The binder in this example covers a patch of DNA primase from an unclassified Dyella, in a sequence that may represent just one domain of the enzyme. The patch runs across a short helical stretch, a strand and neighbouring loops, mixing arginines with nonpolar and aromatic side chains. The binder is an antibody Fv, with residues numbered sequentially along VH and VL, and residues without a chain label belong to the target.

Target sequence: MTFRTINESTLPRNWRKRLPRPMDYYPSELRALRRTYPGGIEGHCPFCGDRHRALKVDLRGAERHWRCFACDQQGDIVDFHHRKAGLSFESAVLSLMEMR

Starting design: VH: DVQLQESGPSLVKPSQTLSLTCSVTGDSITRGSWSWIRKFPGNRLEYMGYVESSGNTEYNPSLKSRISITRDTSKNQYYLDLNSVTTEDTATYYCANVPLEYWGQGTLVTVSA VL: DIVLTQSPATLSVTPGNSVSLSCRASQSVWIFLHWYQQKSHESPRLLIKAADERASGIPSRFSGSGSGTDFTLSINSVETEDFGMYFCQQDLSDPFTFGGGTKLEIK

The two are predicted to dock like this:
């Protein structure tokens, strides 16, 4: 459970539907990018020292999910962006909505 | 050494179902994904769809109401059914793995009254 | 659907000369653009995967470049066996799509 206060009054009611598709976001964020089948991509994890493409993304997943099999970090697109960009949850959501 | 080979009728009448078989040797169709592609007169290629290792399918939306891709893992074969064909479905049909490294030789299917 | 536009439609070349073939995507496919050769009466043959990686057994005279929306297949010192059709294909977004092809023919 995340303990940050989520003030959704600053976000549009339907913000979850206004996030980019995985295929429009994740490829720019991963090094050593490679397609996996069915429906995925992989690359080096930006959160650890992985150089074996341990970060996996399901391009078709309803939750826009990712997981690193080297460091076991995982989450959805907001978790990825918030951690990688160093933004608050609300700022990460707003940033992602601008990419859509 | 992976090989794919299409088989089936070369002539189909309008409104009938076009049915083709792809026989795979050198690998199990339970691994990876397996596709159908067609090439129209005039050299236009169309990706028709595929069946995944899970058995789930993905179809080109332009064909979704008419296409079915199935498999028989005990025979190491997978199949194309295309319903309600018209003369516009005349093409050379190929089976191939995903990501399209190994292709069958192709079979010309003519749709004519 | 992602539209792939290949140019030129036909390219006439004397064997020994070098050529470049273009593929442009209607939206970014990042690196997920592949090149195929199809000679008369043969099945397509994978040449280049993921924009710039030669497939197994492909001669070094073939090379690919590009990312995003603009891609190039280069053939250095064209040989007589290279004449035929060349197609690009994207597999980032369903449905996977092909370009319209470039015919490479003897001048």

All structures and effects described here come from computation, and none has been confirmed by experiment. Each mutant is built on, and compared with, the best design so far, called the baseline.

The first substitution is F to D at position 32 of VL, in CDR-L1, where the phenyl ring lies against L33, R34, R35 and I41. The change is predicted to be damaging, and the baseline stands. The mutant has no reliable docked pose. Although aspartate might seem to suit the nearby arginines, it probably cannot replace a broad nonpolar face against L33 and I41.

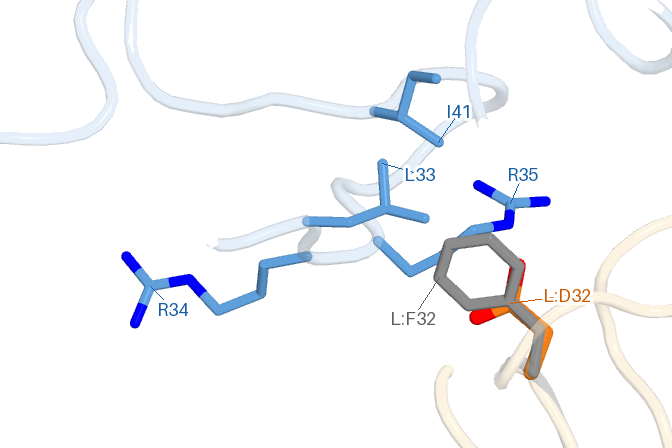
F to D at VL 32, overlaid on the baseline pose near L33, R34, R35 and I41, with the old side chain gray, the new one orange and target residues blue. Throughout, dashed lines are the polar contacts of just the one model drawn; some don't hold up in repeat predictions, and the text doesn't count them.

In CDR-L3, a leucine rests on M23, and the substitution is L to Y at position 92 of VL. This mutant is much less likely to bind, by the model, and is set aside. Its placement on the target is uncertain. The space beside the methionine may fit a leucine but not a longer, rigid ring.

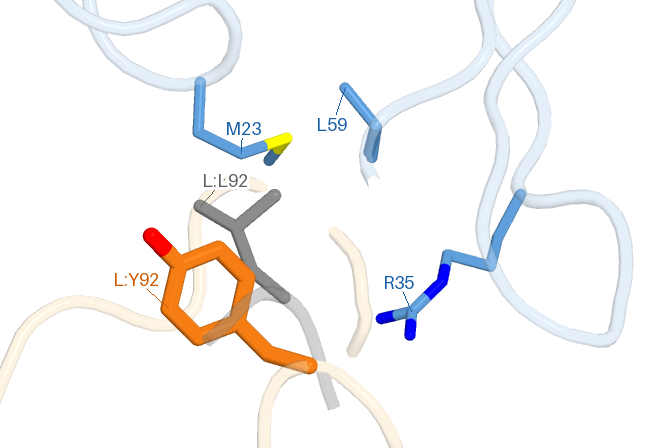
L to Y at VL 92, shown with M23, R35 and L59.

Next comes Q to E at position 27 of VL, a CDR-L1 residue that only grazes R21. The substitution is predicted to be tolerated, with no real gain, so glutamine stays. The glutamate does form a salt bridge with R21. A charge pair at the rim of an interface may earn little more than it costs to strip water from both partners.

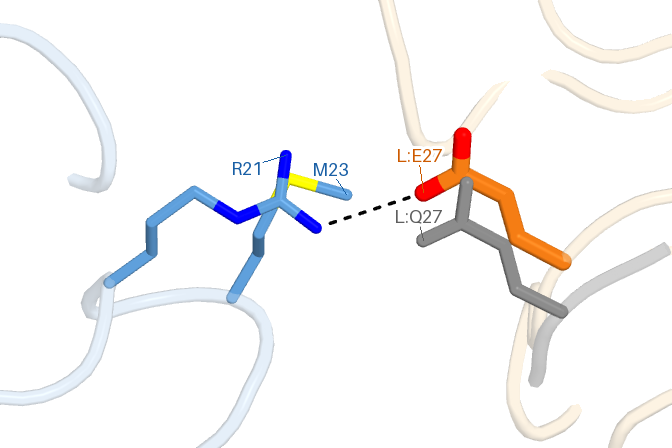
Q to E at VL 27, shown with R21 and M23.

Another mutant has F to L at position 32 of VL, replacing the ring that covers L33, R34, R35 and I41. The result is computed to be strongly unfavorable, and phenylalanine is retained. No dependable pose emerges. Since leucine is also nonpolar, the site seems to need the size or flatness of the ring as well as its hydrophobicity.

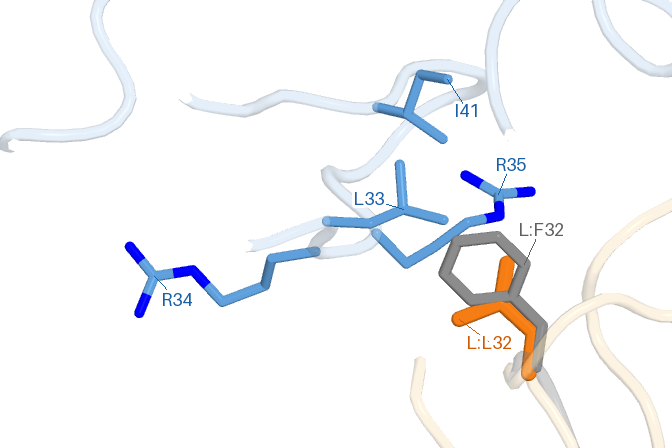
L in place of F at VL 32, overlaid on the baseline pose with L33, R34, R35 and I41.

The adjacent CDR-L1 residue, an isoleucine touching L33, undergoes I to Y at position 31 of VL. This is predicted to be severely damaging and is not kept. The model cannot place the mutant with confidence. Tyrosine may be too long for a spot where a compact, branched side chain meets the target's leucine.

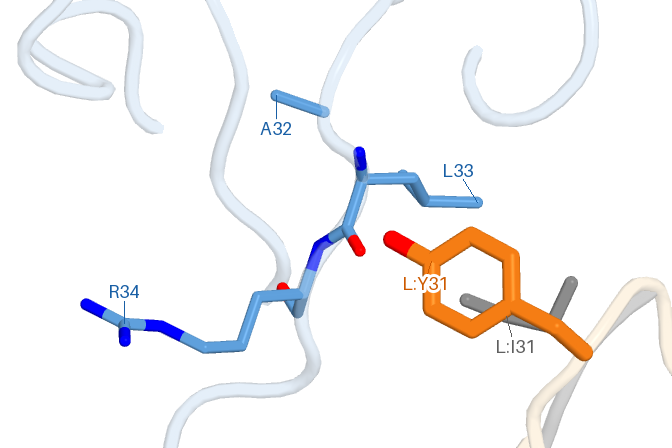
I to Y at VL 31, overlaid on the baseline pose with A32, L33 and R34.

In CDR-H3, a proline sits against the ring of Y37. With P to I at position 99 of VH, the Fv is far less likely to bind, by the model, and the baseline is unchanged. The docking becomes uncertain. Isoleucine is nonpolar too, but it probably lacks the backbone restraint with which proline shapes this short loop.

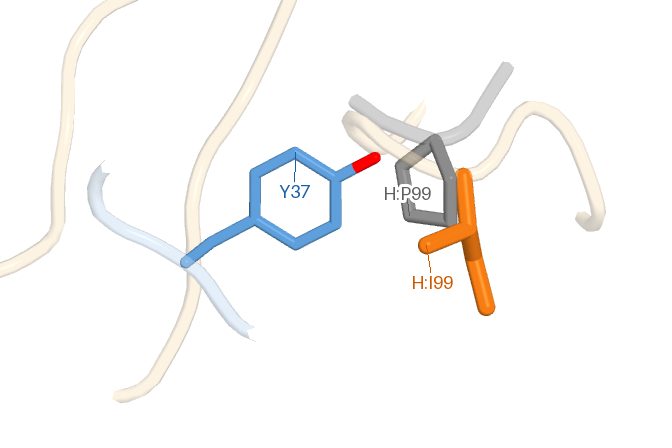
P to I at VH 99, shown with Y37.

The substitution D to V at position 91 of VL alters a CDR-L3 residue that packs against Y37 and hydrogen bonds to it, while its backbone hydrogen bonds to R35. The effect is computed to be highly unfavorable, so aspartate remains. There is no trustworthy pose to inspect. Valine has no polar side-chain atoms, and it plausibly leaves the hydroxyl of Y37 without a partner.

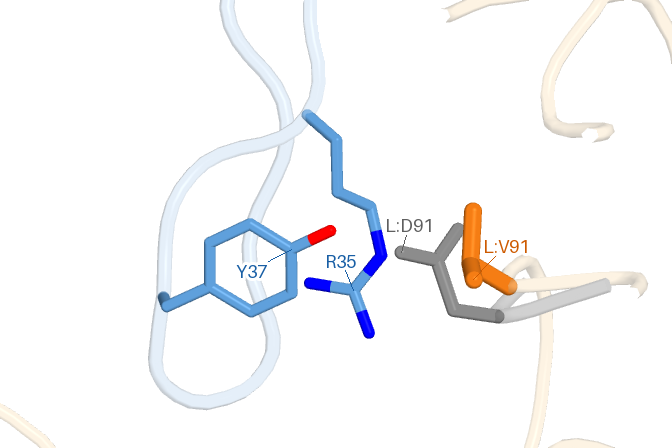
V replacing D at VL 91, overlaid on the baseline pose with R35 and Y37.

A glutamate in CDR-H2 contacts P38 and forms a salt bridge with R60. Changing E to M at position 52 of VH is predicted to be very damaging, and the mutant is dropped. It finds no well-defined position on the target. Methionine could in principle still touch P38, which points to the lost charge as the likelier cause.

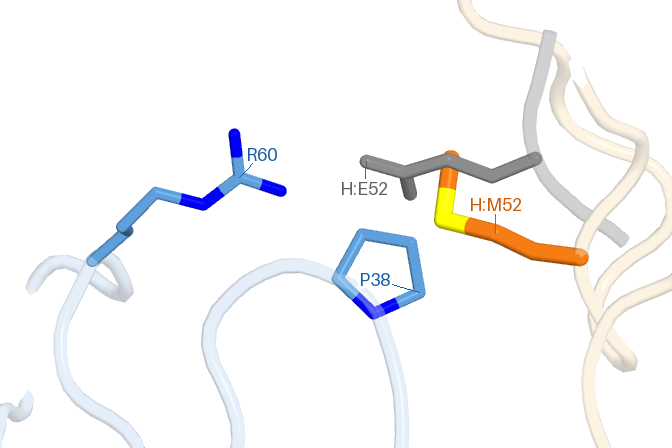
E to M at VH 52, shown with P38 and R60.

The proline against Y37 is now changed from P to R at position 99 of VH. By the model, binding becomes much less likely, and proline stays. The arrangement of the complex is unresolved. Besides freeing the backbone, arginine brings a long, positive side chain toward an already basic surface, and either could contribute.

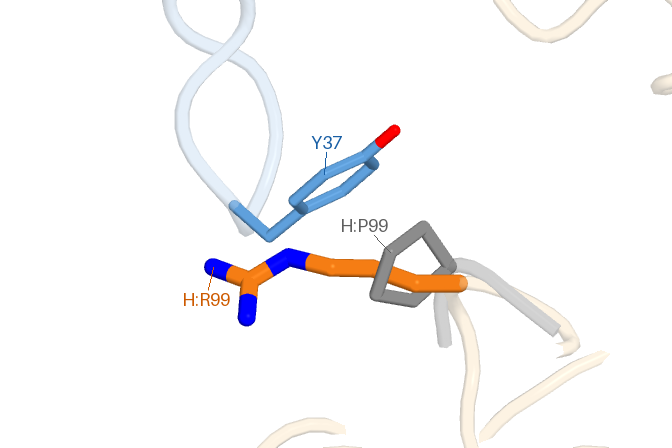
P to R at VH 99, overlaid on the baseline pose with Y37.

In CDR-L3, F to W at position 96 of VL enlarges a ring that makes only glancing contact with R35. The substitution is predicted to be advantageous, and this mutant becomes the baseline. The tryptophan packs against Y37, and VL D91 gains a salt bridge with R35. The larger indole appears to fill space beside Y37 that phenylalanine leaves open, perhaps also adjusting the neighbouring side chains.

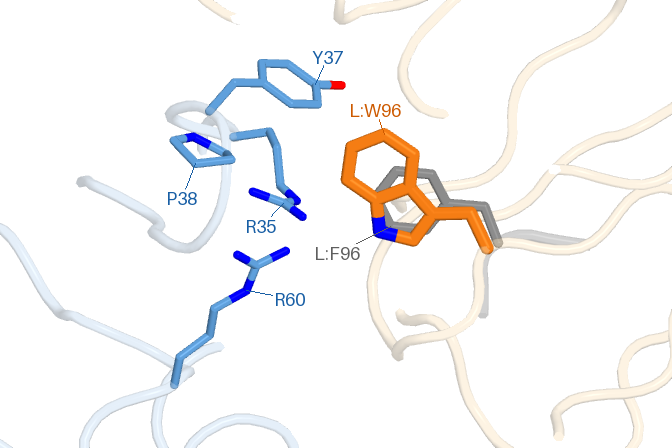
F to W at VL 96, shown with R35, Y37, P38 and R60.

On this new baseline comes W to M at position 30 of VL. The CDR-L1 tryptophan lies over P27 and S28 in the helical stretch and hydrogen bonds to the backbone of M23. Its replacement is computed to be strongly unfavorable and is not adopted. No convincing pose is found. Methionine offers neither a flat ring nor a side-chain hydrogen bond donor, and both may matter.

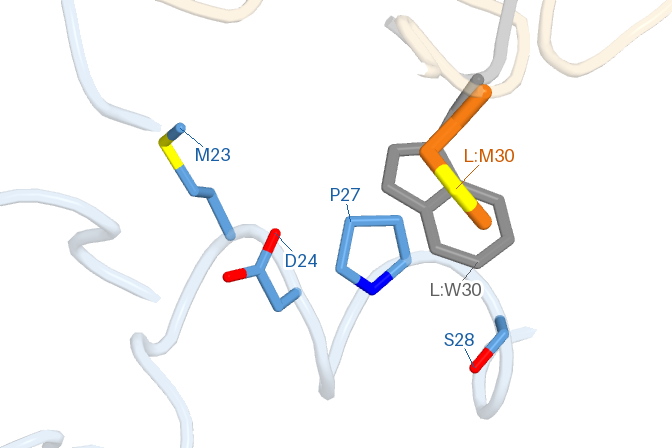
W to M at VL 30, shown with M23, D24, P27 and S28.

The CDR-H2 tyrosine of the baseline touches P38 and hydrogen bonds to R60. A mutant with Y to E at position 50 of VH is far less likely to bind, by the model, so tyrosine is kept. The complex cannot be modelled reliably. Glutamate complements arginine in charge, but it may fall short of R60, give up the packing on P38 or repel the nearby VH E52.

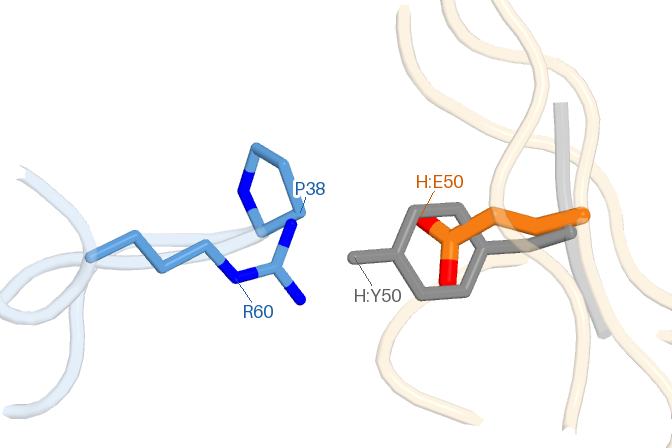
Y to E at VH 50, overlaid on the baseline pose with P38 and R60.

The substitution P to F at position 99 of VH puts an aromatic ring where proline meets Y37. A large, damaging effect is predicted, and the baseline holds. The pose is too uncertain to show any stacking between the rings. As with isoleucine and arginine, the likely trouble is a bulkier residue on a less constrained loop.

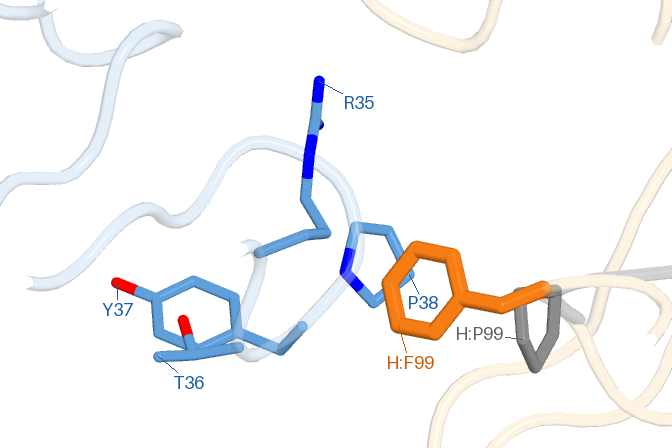
P to F at VH 99, shown with R35, T36, Y37 and P38.

F to D at position 32 of VL is tested again, now alongside VL W96, in a baseline where the ring contacts L33, R35 and I41. The change is computed to be highly unfavorable and is discarded. Again no secure pose results, which suggests that extra packing at Y37 cannot make up for uncovering the nonpolar patch.

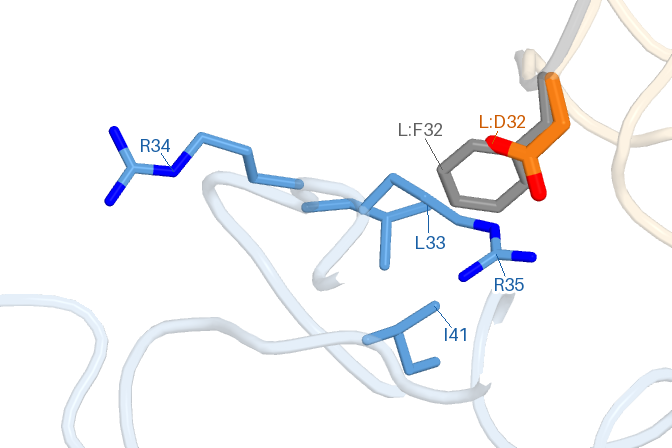
F to D at VL 32 in the VL W96 background, overlaid on the baseline pose with L33, R34, R35 and I41.

P to I at position 99 of VH also returns in this background, where proline still rests on Y37. It is predicted to be damaging, though less severely than before, and proline is retained. This time the isoleucine packs against Y37, but a hydrogen bond that the baseline makes between VL Q27 and R21 disappears. Contact with Y37 is thus apparently not enough, and the distant loss hints at a small shift of the whole Fv.

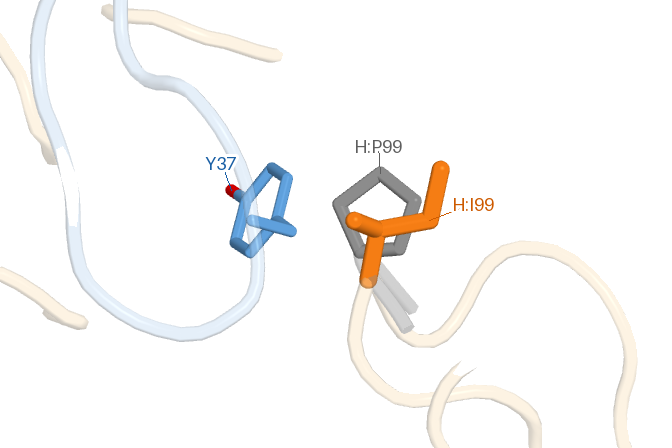
P to I at VH 99 in the VL W96 background, shown with Y37.

Likewise, F to L at position 32 of VL is repeated, exchanging the ring on L33, R35 and I41 for a branched chain. The model makes this mutant much less likely to bind, and it is not carried forward. Its docking is again indeterminate. In both backgrounds, the results with leucine and aspartate suggest that the site depends on a broad aromatic surface.

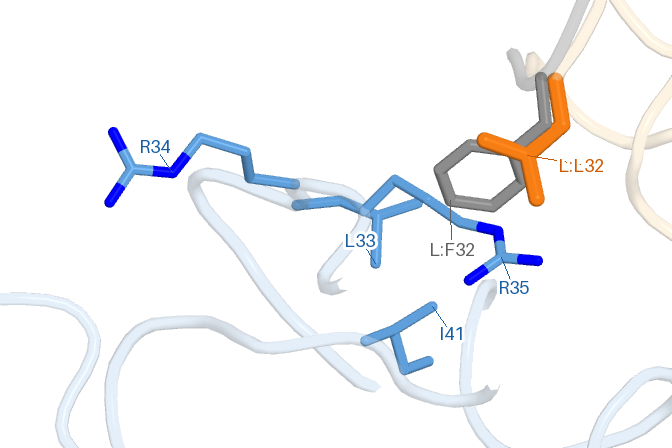
F to L at VL 32 in the VL W96 background, overlaid on the baseline pose with L33, R34, R35 and I41.

In the baseline, a CDR-L3 aspartate forms a salt bridge with R60. The substitution D to Y at position 94 of VL is computed to be favorable, and the mutant takes over as the baseline. Yet the tyrosine makes no persistent contact with the target, so the contacts do not explain the gain. The salt bridge may simply be redundant, since VH Y50 and VH E52 also engage R60.

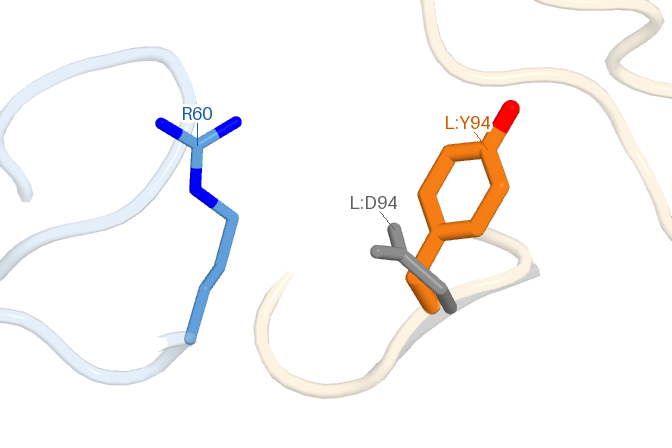
D to Y at VL 94, shown with R60.

In CDR-H1, S to H at position 33 of VH replaces a small residue that scarcely reaches P38. This mutant is more likely to bind, by the model, and becomes the baseline. The histidine packs against Y37 and P38 and hydrogen bonds to the backbone of Y37. Its ring seems to span a gap that serine cannot, supplying both a flat face and a polar nitrogen.

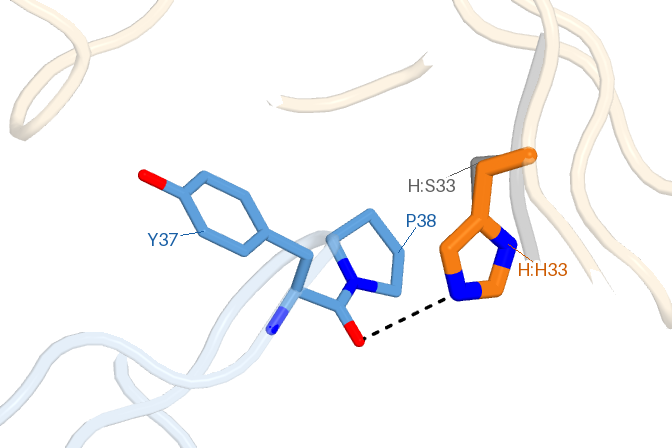
S to H at VH 33, shown with Y37 and P38.

The best design overall combines F to W at position 96 of VL, D to Y at position 94 of VL and S to H at position 33 of VH. It is predicted to be much more likely to bind than the starting design, and its interface is modelled with confidence.

Final design: VH: DVQLQESGPSLVKPSQTLSLTCSVTGDSITRGHWSWIRKFPGNRLEYMGYVESSGNTEYNPSLKSRISITRDTSKNQYYLDLNSVTTEDTATYYCANVPLEYWGQGTLVTVSA VL: DIVLTQSPATLSVTPGNSVSLSCRASQSVWIFLHWYQQKSHESPRLLIKAADERASGIPSRFSGSGSGTDFTLSINSVETEDFGMYFCQQDLSYPWTFGGGTKLEIK

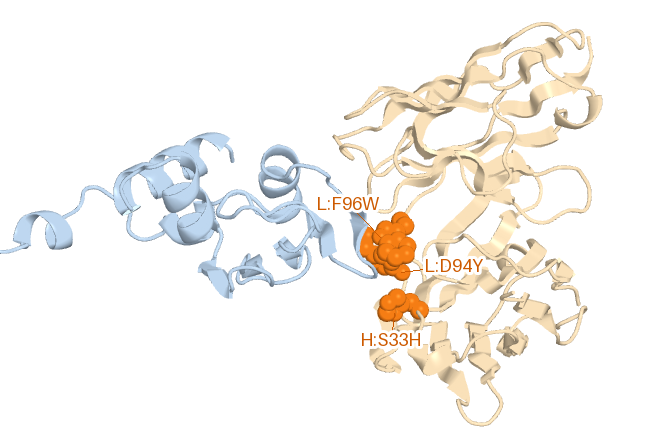
The whole final complex, with the target pale blue, the binder pale orange and the side chains that differ from the start as orange spheres.

For this target, the predictions favor a binder that surrounds the loop bearing Y37 and P38. That means proline at VH 99, a hydrogen-bonding aspartate at VL 91 and a polar ring, histidine, at VH 33. Tryptophan is preferred at VL 96, although its contact with Y37 is not among the main ones in the final model. R60 is best served by tyrosine at VH 50 and glutamate at VH 52, whereas VL 94 does better with tyrosine than with a further acid.

Along the strand and helical stretch, the predictions favor large aromatics, with VL F32 over L33, R35 and I41 and VL W30 over P27 and S28. Beside them belong compact aliphatic residues, VL I31 against L33 and VL L92 against M23. The changes to avoid are shrinking those aromatics, enlarging those aliphatics to tyrosine, replacing the CDR-H3 proline and removing the acids at VL 91 or VH 52. Although the surface is rich in arginine, none of the added acids brings a predicted benefit. The computed gains come instead from larger rings at positions that had made little contact or whose contact appears dispensable.